# Fitting an antibody to the helices of bovine uteroglobin

How can an antibody cover a greasy patch of helices while also satisfying the charged groups beside it? This site on bovine uteroglobin posed that problem, with leucine, methionine and tyrosine lying close to acidic side chains. Every structure and binding outcome described here was computed rather than measured.

The target: EVCPSLLYVLGNLIAGTPSSFEATLEPFSPDEDMKEATSQLKTLVDTLSPKAKDSMLELMMKIIQSPECA

The starting antibody Fv: VH: QVQLQQSGPRLVRPSQTLSLTCAISGDSVSKKYVAWSWIRQSPSRGLEWLGRTYYFRSWYNDYAVSVKSRITVNPDTSRNQFTLQLNSVTPEDTALYYCARGIESKLPIFNDALEYWGQGTLVTVSS VL: QSALTQPASVSGSPGQSITISCTGTSSNIGGYNVVNWYQQHPDKAPKVLLYEVSKRPSGVSSRFSGSKSGNTASLTISGLQAEDQADYHCSSLDDNLSWVFGGGTKLTVL

In silico complex, binder last:
């Protein structure tokens, strides 16, 4: 039930660079307000500790592997 | 230096299980942020990714849709190796099988750039 | 049939630049920036040249470069050398979270 493209965007938000994250959005043709908002979000996520980011990534993997998303 | 050494039978009968082992030196199978993959190559179908295992606070697996019902990839931390089991094989499973380690990545589900490869094992499935 | 389309062969002379294409769909190359390129010499395992479209692993010559536009990825080899004669394979993630490969391109150095 979870779109693979959304998982790709989310993974790059958490662990990607600002440029790799921005590139994941290009297929969806974001307007300038969307780009600004997601850039601000990326900045905030990048302030999280390595432990917090790893925990978020593992939770994402558990969600992907769950029966609800199979 | 990371090295991958494969072992396993070269001939398997149809309907049986193909089992291969990839022994790892210079690295740990439980190394964070790397994936351990199986790939095969045949003249008719070229390279095919089969699946992988990786450790990220716990063990995870990803499998190719085409073999998902028949494949298991297992790590073995005590022997520092990982294995492929492919059930119910047919002659179409005849191929050169490789194990490989992916490049280090915090996004292993989206990153299977295969940096280190085993020597390859030619497996023939025939009666 | 391979999920990604590559030319069966390309050729070039030493010193030239050549480009190998890899065409997929919006469900693979178009949707994900995870195109990888591998070089394979006869009787040897593939060797990764590029990952994530254009990134080079340590030890890979800057003569190899990659790009992507829409559903097509490209490998460019500049300053062609005899040892570049090999098979070249592209791969990409797809909407099944599987990795798919092109059929391979045989590069001949004349």
């Amino acid at each position: 039930e979870v779109c693979p493209s959304l998982l790709y965007v989310l993974g790059n938000l958490i662990a990607g660079t600002p440029s790799s994250f921005e590139a994941t959005l290009e297929p969806f043709s974001p307007d300038e307000d969307m780009k600004e908002a997601t850039s601000q979000l990326k900045t905030l996520v990048d302030t999280l500790s390595p432990k917090a980011k790893d925990s978020m990534l593992e939770l994402m993997m558990k969600i992907i592997q769950s029966p609800e998303c199979a | 230096q990371v090295q991958l050494q494969q072992s396993g039978p070269r001939l398997v009968r149809p309907s049986q299980t193909l089992s291969l082992t990839c022994a790892i030196s210079g690295d740990s199978v439980s190394k964070k942020y790397v994936a351990w993959s199986w790939i095969r190559q045949s003249p008719s179908r070229g390279l095919e990714w089969l699946g992988r295992t990786y450790y990220f606070r716990s063990w995870y697996n990803d499998y190719a849709v085409s073999v998902k019902s028949r494949i298991t990839v297992n790590p073995d931390t005590s022997r520092n190796q990982f294995t492929l089991q492919l059930n119910s094989v047919t002659p179409e499973d005849t191929a050169l099988y490789y194990c490989a380690r992916g490049i280090e990545s915090k996004l292993p589900i989206f990153n299977d750039a295969l940096e280190y490869w085993g020597q390859g094992t030619l497996v023939t499935v025939s009666s | 049939q391979s999920a990604l389309t590559q030319p069966a062969s390309v050729s070039g002379s030493p010193g030239q630049s050549i480009t190998i294409s890899c065409t997929g769909t919006s469900s693979n190359i178009g949707g994900y920036n995870v195109v990888n390129w591998y070089q394979q010499h006869p009787d040897k395992a593939p060797k990764v040249l590029l990952y994530e479209v254009s990134k080079r692993p340590s030890g890979v010559s800057s003569r190899f470069s990659g790009s992507k536009s829409g559903n097509t990825a490209s490998l460019t080899i500049s300053g062609l050398q005899a040892e570049d004669q090999a098979d070249y394979h592209c791969s990409s993630l797809d909407d099944n979270l599987s990795w798919v490969f092109g059929g391979g391109t045989k590069l001949t150095v004349l």

H: and L: mark the antibody's heavy and light chains, and target residues have no prefix. Numbering is sequential along each chain.

At the outset, CDR-H1 and CDR-H2 faced the helix bearing Asp54, Glu58 and Met61, the light chain met Pro4 and Tyr8, and CDR-H3 spanned both sides. Each step made one or more swaps in the parent sequence, the best design up to that point.

## 1. H:Y33N

Carrying H:Y33N, the binder formed a predicted interaction that roughly matched that of the parent sequence, which stayed in place. In CDR-H1, H:Tyr33 had hydrogen-bonded to Asp54, whereas the shorter asparagine found no lasting partner. That bond appeared dispensable.

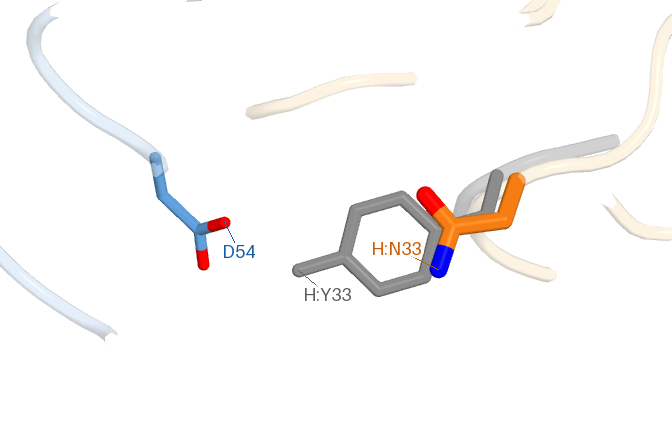
H:Y33N beside Asp54, with the old side chain in gray, the new one in orange and the target in blue. Only one of the repeated predictions is pictured each time, with dashes for its possible hydrogen bonds; the text counts only contacts that most of the models share.

## 2. L:N33W

Think of L:N33W as neutral for predicted binding; it was not kept. This CDR-L1 position held Tyr8 through a backbone hydrogen bond, which survived. Tryptophan also leaned on Ala23 and bonded to its backbone, but the extra reach brought no clear benefit.

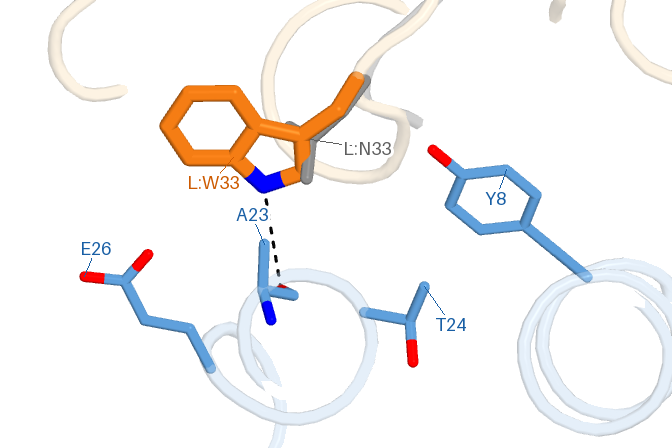
L:N33W with Tyr8, Ala23, Thr24 and Glu26.

## 3. L:N33D

Here's the takeaway for L:N33D: predicted binding held steady, and asparagine stayed. Aspartate preserved the same backbone bond to Tyr8. With amide, aromatic and acidic side chains all faring alike, the backbone probably did the work here.

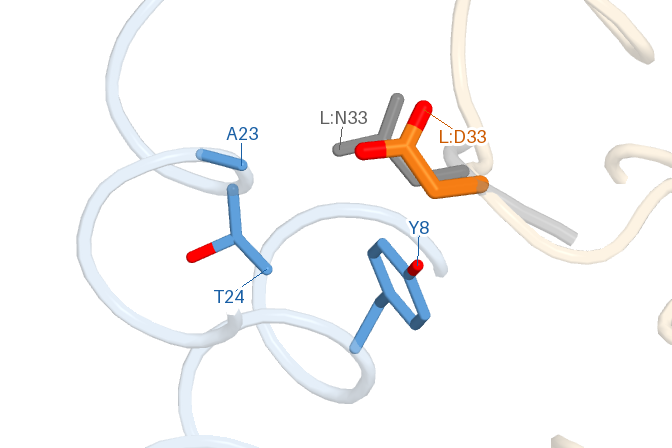
L:N33D with Tyr8, Ala23 and Thr24.

## 4. H:I109L

With H:I109L, the modelled interaction was about as strong as the parent's, so the swap was dropped. Leucine rested against Ile64 just as its isomer had in this CDR-H3 position. Elsewhere, new packing on Met60 and Ile64 came with lost polar links to Asp54.

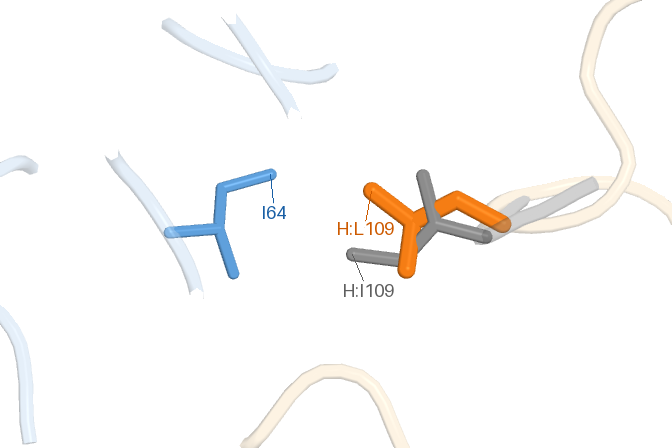
H:I109L next to Ile64.

## 5. H:Y60Q

Think of H:Y60Q as a neutral swap in the predictions, leaving the parent unchanged. In CDR-H2, H:Tyr60 had hydrogen-bonded to Glu58 and lain across Glu58, Met61, Lys62 and Gln65. Glutamine merely grazed Gln65. New CDR-H3 packing on Leu57, Met60 and Met61 may have compensated.

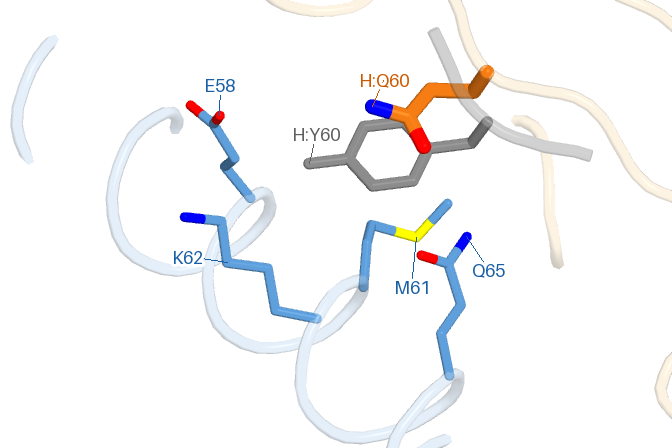
H:Y60Q with Glu58, Met61, Lys62 and Gln65.

## 6. H:K106P/H:I109M

The takeaway for H:K106P/H:I109M: predicted binding improved, and this became the parent sequence. H:Lys106 had formed a salt bridge with Asp54, while proline settled against Ala15. At H:109, packing shifted from Ile64 to Met60 and Met61.

Proline restricts a loop's backbone, and flexible methionine can adapt to an uneven nonpolar surface. Either might have helped CDR-H3, but the swaps arrived together, so neither could claim the credit.

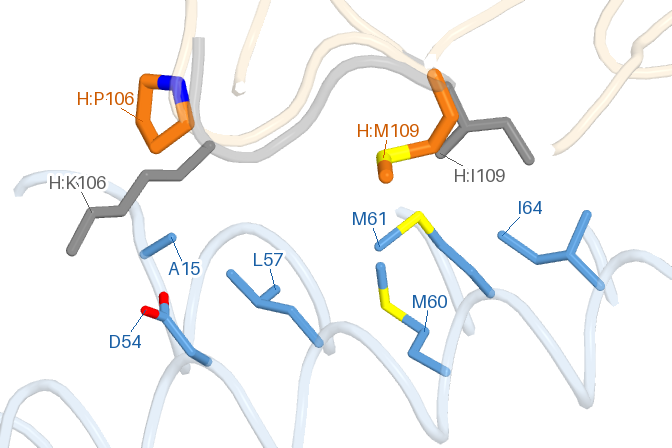
H:K106P/H:I109M among Ala15, Asp54, Leu57, Met60, Met61 and Ile64.

## 7. H:Y54F

Carrying H:Y54F, the binder formed a slightly stronger predicted interaction, and the swap was kept. In CDR-H2, tyrosine had only brushed Met61 and Gln65, whereas phenylalanine packed against Met61. Shedding the hydroxyl may have suited that nonpolar neighbour, though so small a gain was thin evidence.

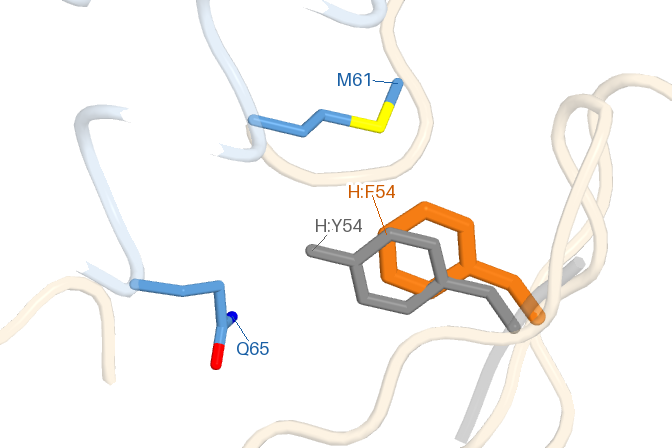
H:Y54F near Met61 and Gln65.

## 8. H:F110T/L:D95Y

Think of H:F110T/L:D95Y as a large downgrade to predicted binding; the pair was discarded. H:Phe110 in CDR-H3 had spanned Leu7, Tyr8 and Met60, but threonine no longer reached Met60. In CDR-L3, tyrosine sat against Pro4, where aspartate had only skimmed Glu1 and Pro4. H:Ser58 and H:Tyr60 also lost their hydrogen bonds to Glu58.

Removing a ring that bridged helices was a plausible cause, although the light-chain swap could not be excluded.

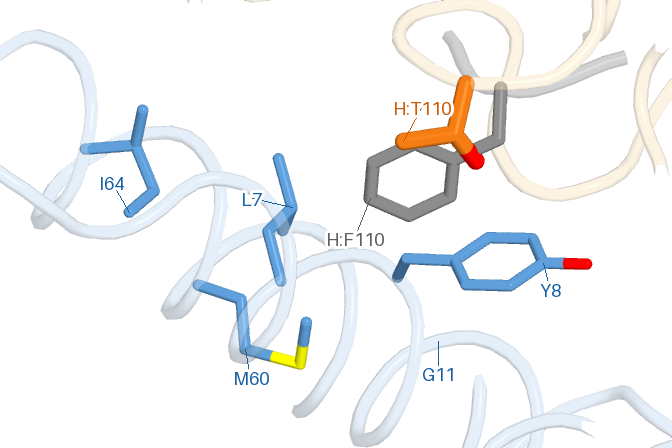
H:F110T with Leu7, Tyr8, Gly11, Met60 and Ile64.

## 9. H:G102A/L:W99F

Here's the takeaway for H:G102A/L:W99F: computed binding improved, and both swaps entered the parent sequence. Neither position, in CDR-H3 and CDR-L3 respectively, held a steady contact with the target before or after, so contacts did not explain the gain. An effect on loop shape or internal packing was one possibility.

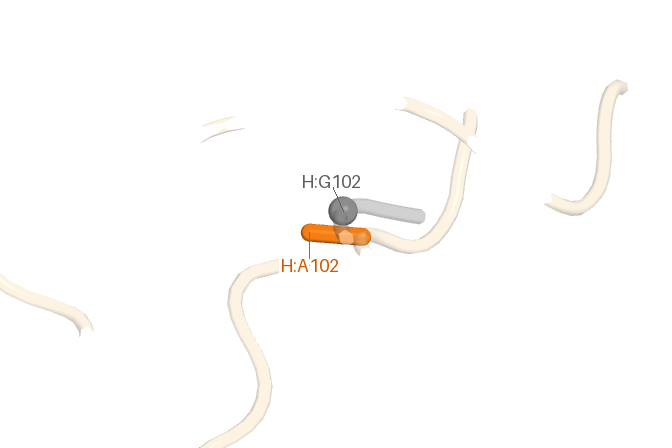
H:G102A, with no target residue close enough to draw.

## 10. H:V34A

With H:V34A, the predicted interaction about equalled the parent's, and valine stayed. Neither side chain at this CDR-H1 position engaged the target. Neighbouring H:Tyr33 released Asp54, and H:Phe56 lost packing on Glu58 and Met61, without evident cost.

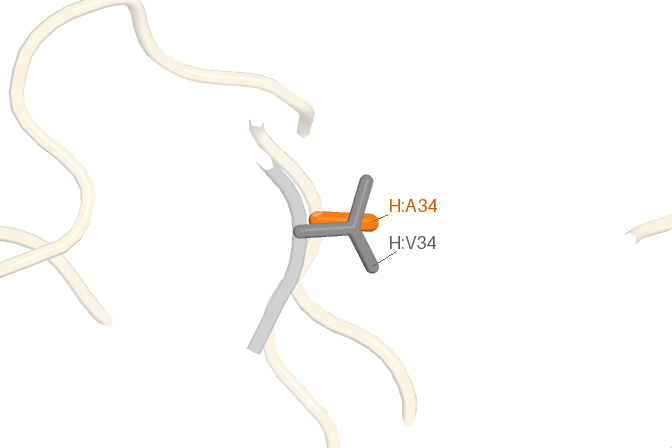
H:V34A, with no target residue near enough to show.

## 11. H:F54Y/H:N61L

Think of H:F54Y/H:N61L as neutral for modelled binding; neither swap was retained. The restored tyrosine made only glancing contact with Met61, where phenylalanine had packed. Further along CDR-H2, leucine gave up asparagine's faint touch on Gln65, apparently a small thing to lose.

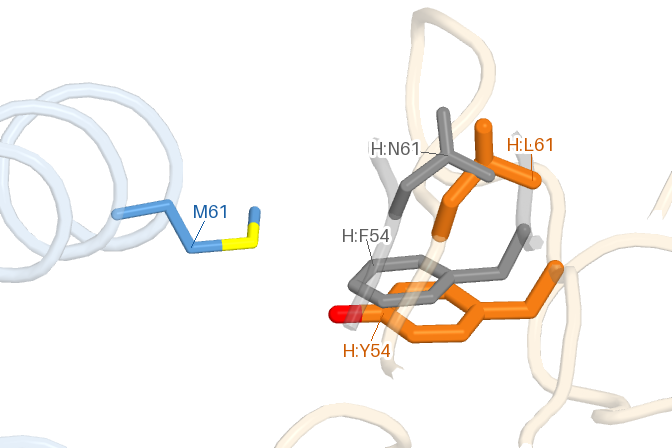
H:F54Y/H:N61L with the target's Met61.

## 12. H:Y60V

The takeaway for H:Y60V: predicted binding held steady, and the parent stood. Valine kept the packing on Met61 but had no hydroxyl to offer Glu58. Together with the earlier glutamine, it suggested that this position needed neither the ring nor its hydrogen bond.

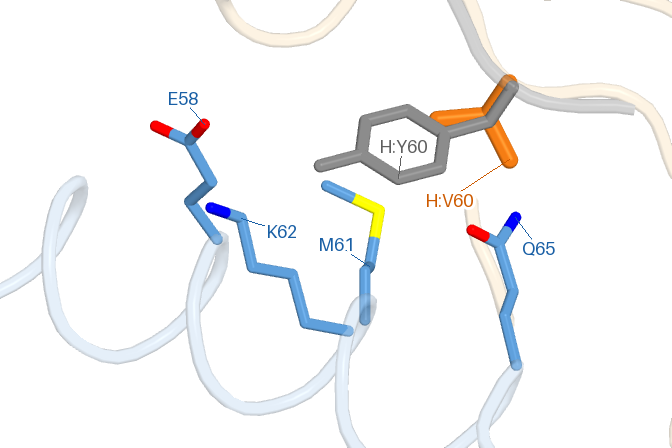
H:Y60V with Glu58, Met61, Lys62 and Gln65.

## 13. H:M109K

Carrying H:M109K, the binder roughly matched the parent in computed binding, so methionine remained. Lysine lay against Met61 and Ile64 instead of Met60 and Met61. Its long hydrocarbon stem probably stood in for a nonpolar side chain, which cautioned against crediting methionine alone for step 6.

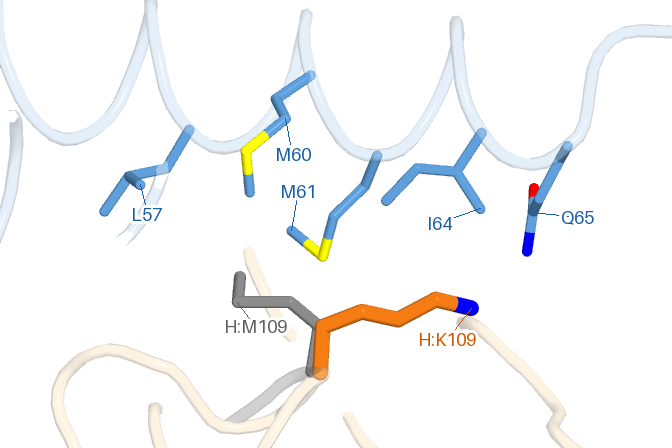
H:M109K among Leu57, Met60, Met61, Ile64 and Gln65.

## 14. L:Y32I

Think of L:Y32I as a severe downgrade to predicted binding, and one that was not kept. In CDR-L1, L:Tyr32 had covered Pro4, Ser5 and Tyr8 while hydrogen-bonding to the backbone of Ser5. Isoleucine still touched Ser5 and Tyr8, but lost Pro4 and the hydrogen bond. The backbone bond from L:Asn33 to Tyr8 disappeared too.

This swap came alone, so the loss traced to one position. Tyrosine's broad, polar-tipped ring likely seated the loop in a way that a short, branched side chain could not.

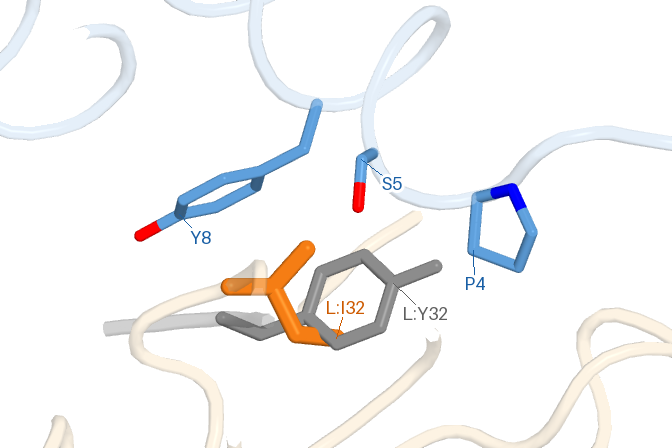
L:Y32I against Pro4, Ser5 and Tyr8.

## 15. H:L107Y/L:V34E

Here's the takeaway for H:L107Y/L:V34E: predicted binding deteriorated, and the pair was set aside. H:Leu107 in CDR-H3 had nestled among Gly11, Asn12, Ala15 and Leu57. Tyrosine hydrogen-bonded to Asn12 and reached Gly16, but left Gly11 and Leu57. In CDR-L1, glutamate kept valine's packing on Tyr8 and added hydrogen bonding to it.

The new bonds may not have repaid a poorer fit or the cost of partly burying a charge; the two effects could not be separated.

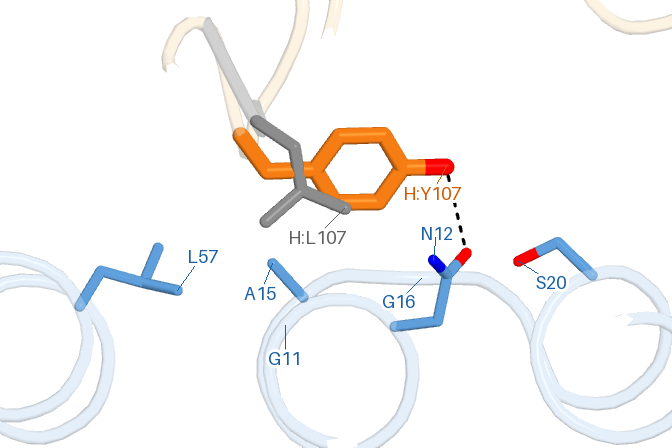
H:L107Y with Gly11, Asn12, Ala15, Gly16, Ser20 and Leu57.

## 16. H:F54Y

With H:F54Y alone, the modelled interaction was level with the parent's, and phenylalanine stayed. This time both rings packed against Met61. Any preference for dropping the hydroxyl therefore looked marginal, or dependent on the surrounding sequence.

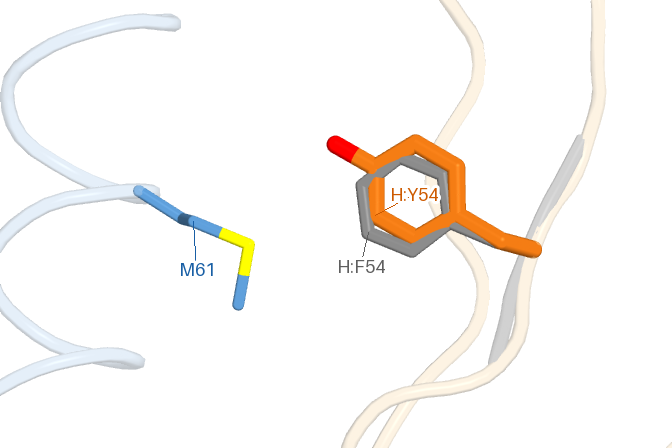
H:F54Y beside Met61.

## 17. L:D94T

Think of L:D94T as a slight upgrade to predicted binding, which made it part of the parent sequence. The swap removed a negative charge from CDR-L3, but neither residue consistently touched the target. The contacts left this small gain unexplained.

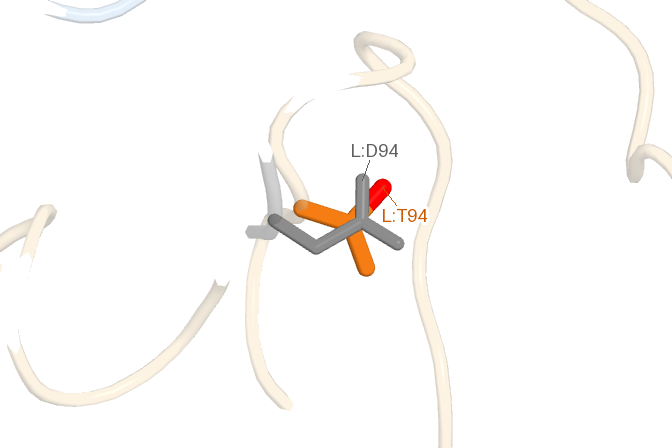
L:D94T, with no target residue within drawing range.

## 18. H:Y33N

The takeaway for H:Y33N in this newer background: predicted binding held steady, and tyrosine was retained. Asparagine again lost the hydrogen bond to Asp54, while H:Ser58 and H:Tyr60 lost theirs to Glu58. These polar links again seemed to add little.

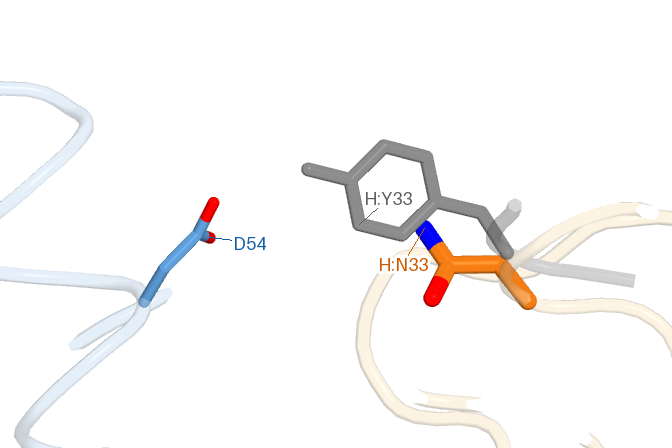
H:Y33N beside Asp54.

## What the target asked of a binder

The best design came from step 17. It carried H:Y54F/H:G102A/H:K106P/H:I109M/L:D94T/L:W99F and was predicted to bind far better than the starting antibody, with a confidently modelled interface.

Its sequence: VH: QVQLQQSGPRLVRPSQTLSLTCAISGDSVSKKYVAWSWIRQSPSRGLEWLGRTFYFRSWYNDYAVSVKSRITVNPDTSRNQFTLQLNSVTPEDTALYYCARAIESPLPMFNDALEYWGQGTLVTVSS VL: QSALTQPASVSGSPGQSITISCTGTSSNIGGYNVVNWYQQHPDKAPKVLLYEVSKRPSGVSSRFSGSKSGNTASLTISGLQAEDQADYHCSSLTDNLSFVFGGGTKLTVL

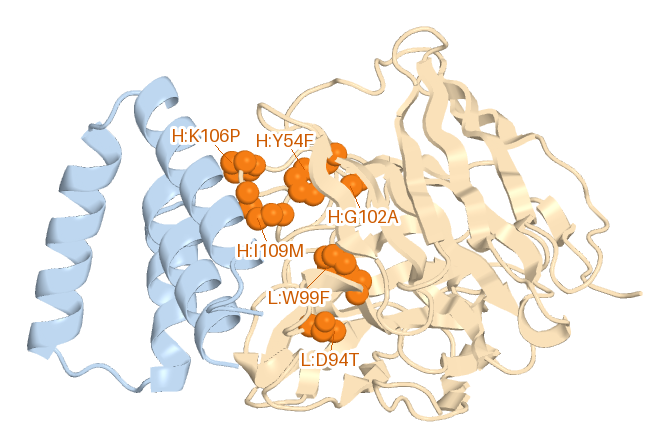
The whole final complex, with uteroglobin in pale blue, the antibody in pale orange and the changed side chains as orange spheres.

The predictions favored close nonpolar coverage of the helices. The clearest case was tyrosine at L:32, lying over Pro4, Ser5 and Tyr8. Paired swaps pointed less firmly to phenylalanine at H:110, bridging Leu7 and Tyr8 to Met60 and Ile64, to leucine at H:107 by Gly11 and Leu57, and to valine at L:34 against Tyr8.

Around Met61, they favored an aromatic ring at H:54 and accepted several side chains with ample hydrocarbon at H:109. The plain gains came from H:Pro106 with H:Met109, and from H:Ala102 with L:Phe99 behind the contact surface. H:Phe56 packed along the acidic helix and H:Arg57 paired with Glu58, though neither was tested, while H:33, H:60 and L:33 tolerated every replacement tried.

What the predictions discouraged was giving up the ring at L:32, shrinking H:110 while enlarging L:95, and combining a bulkier H:107 with an acidic L:34. Added hydrogen bonds were no assurance of better predicted binding, especially where snug packing was lost.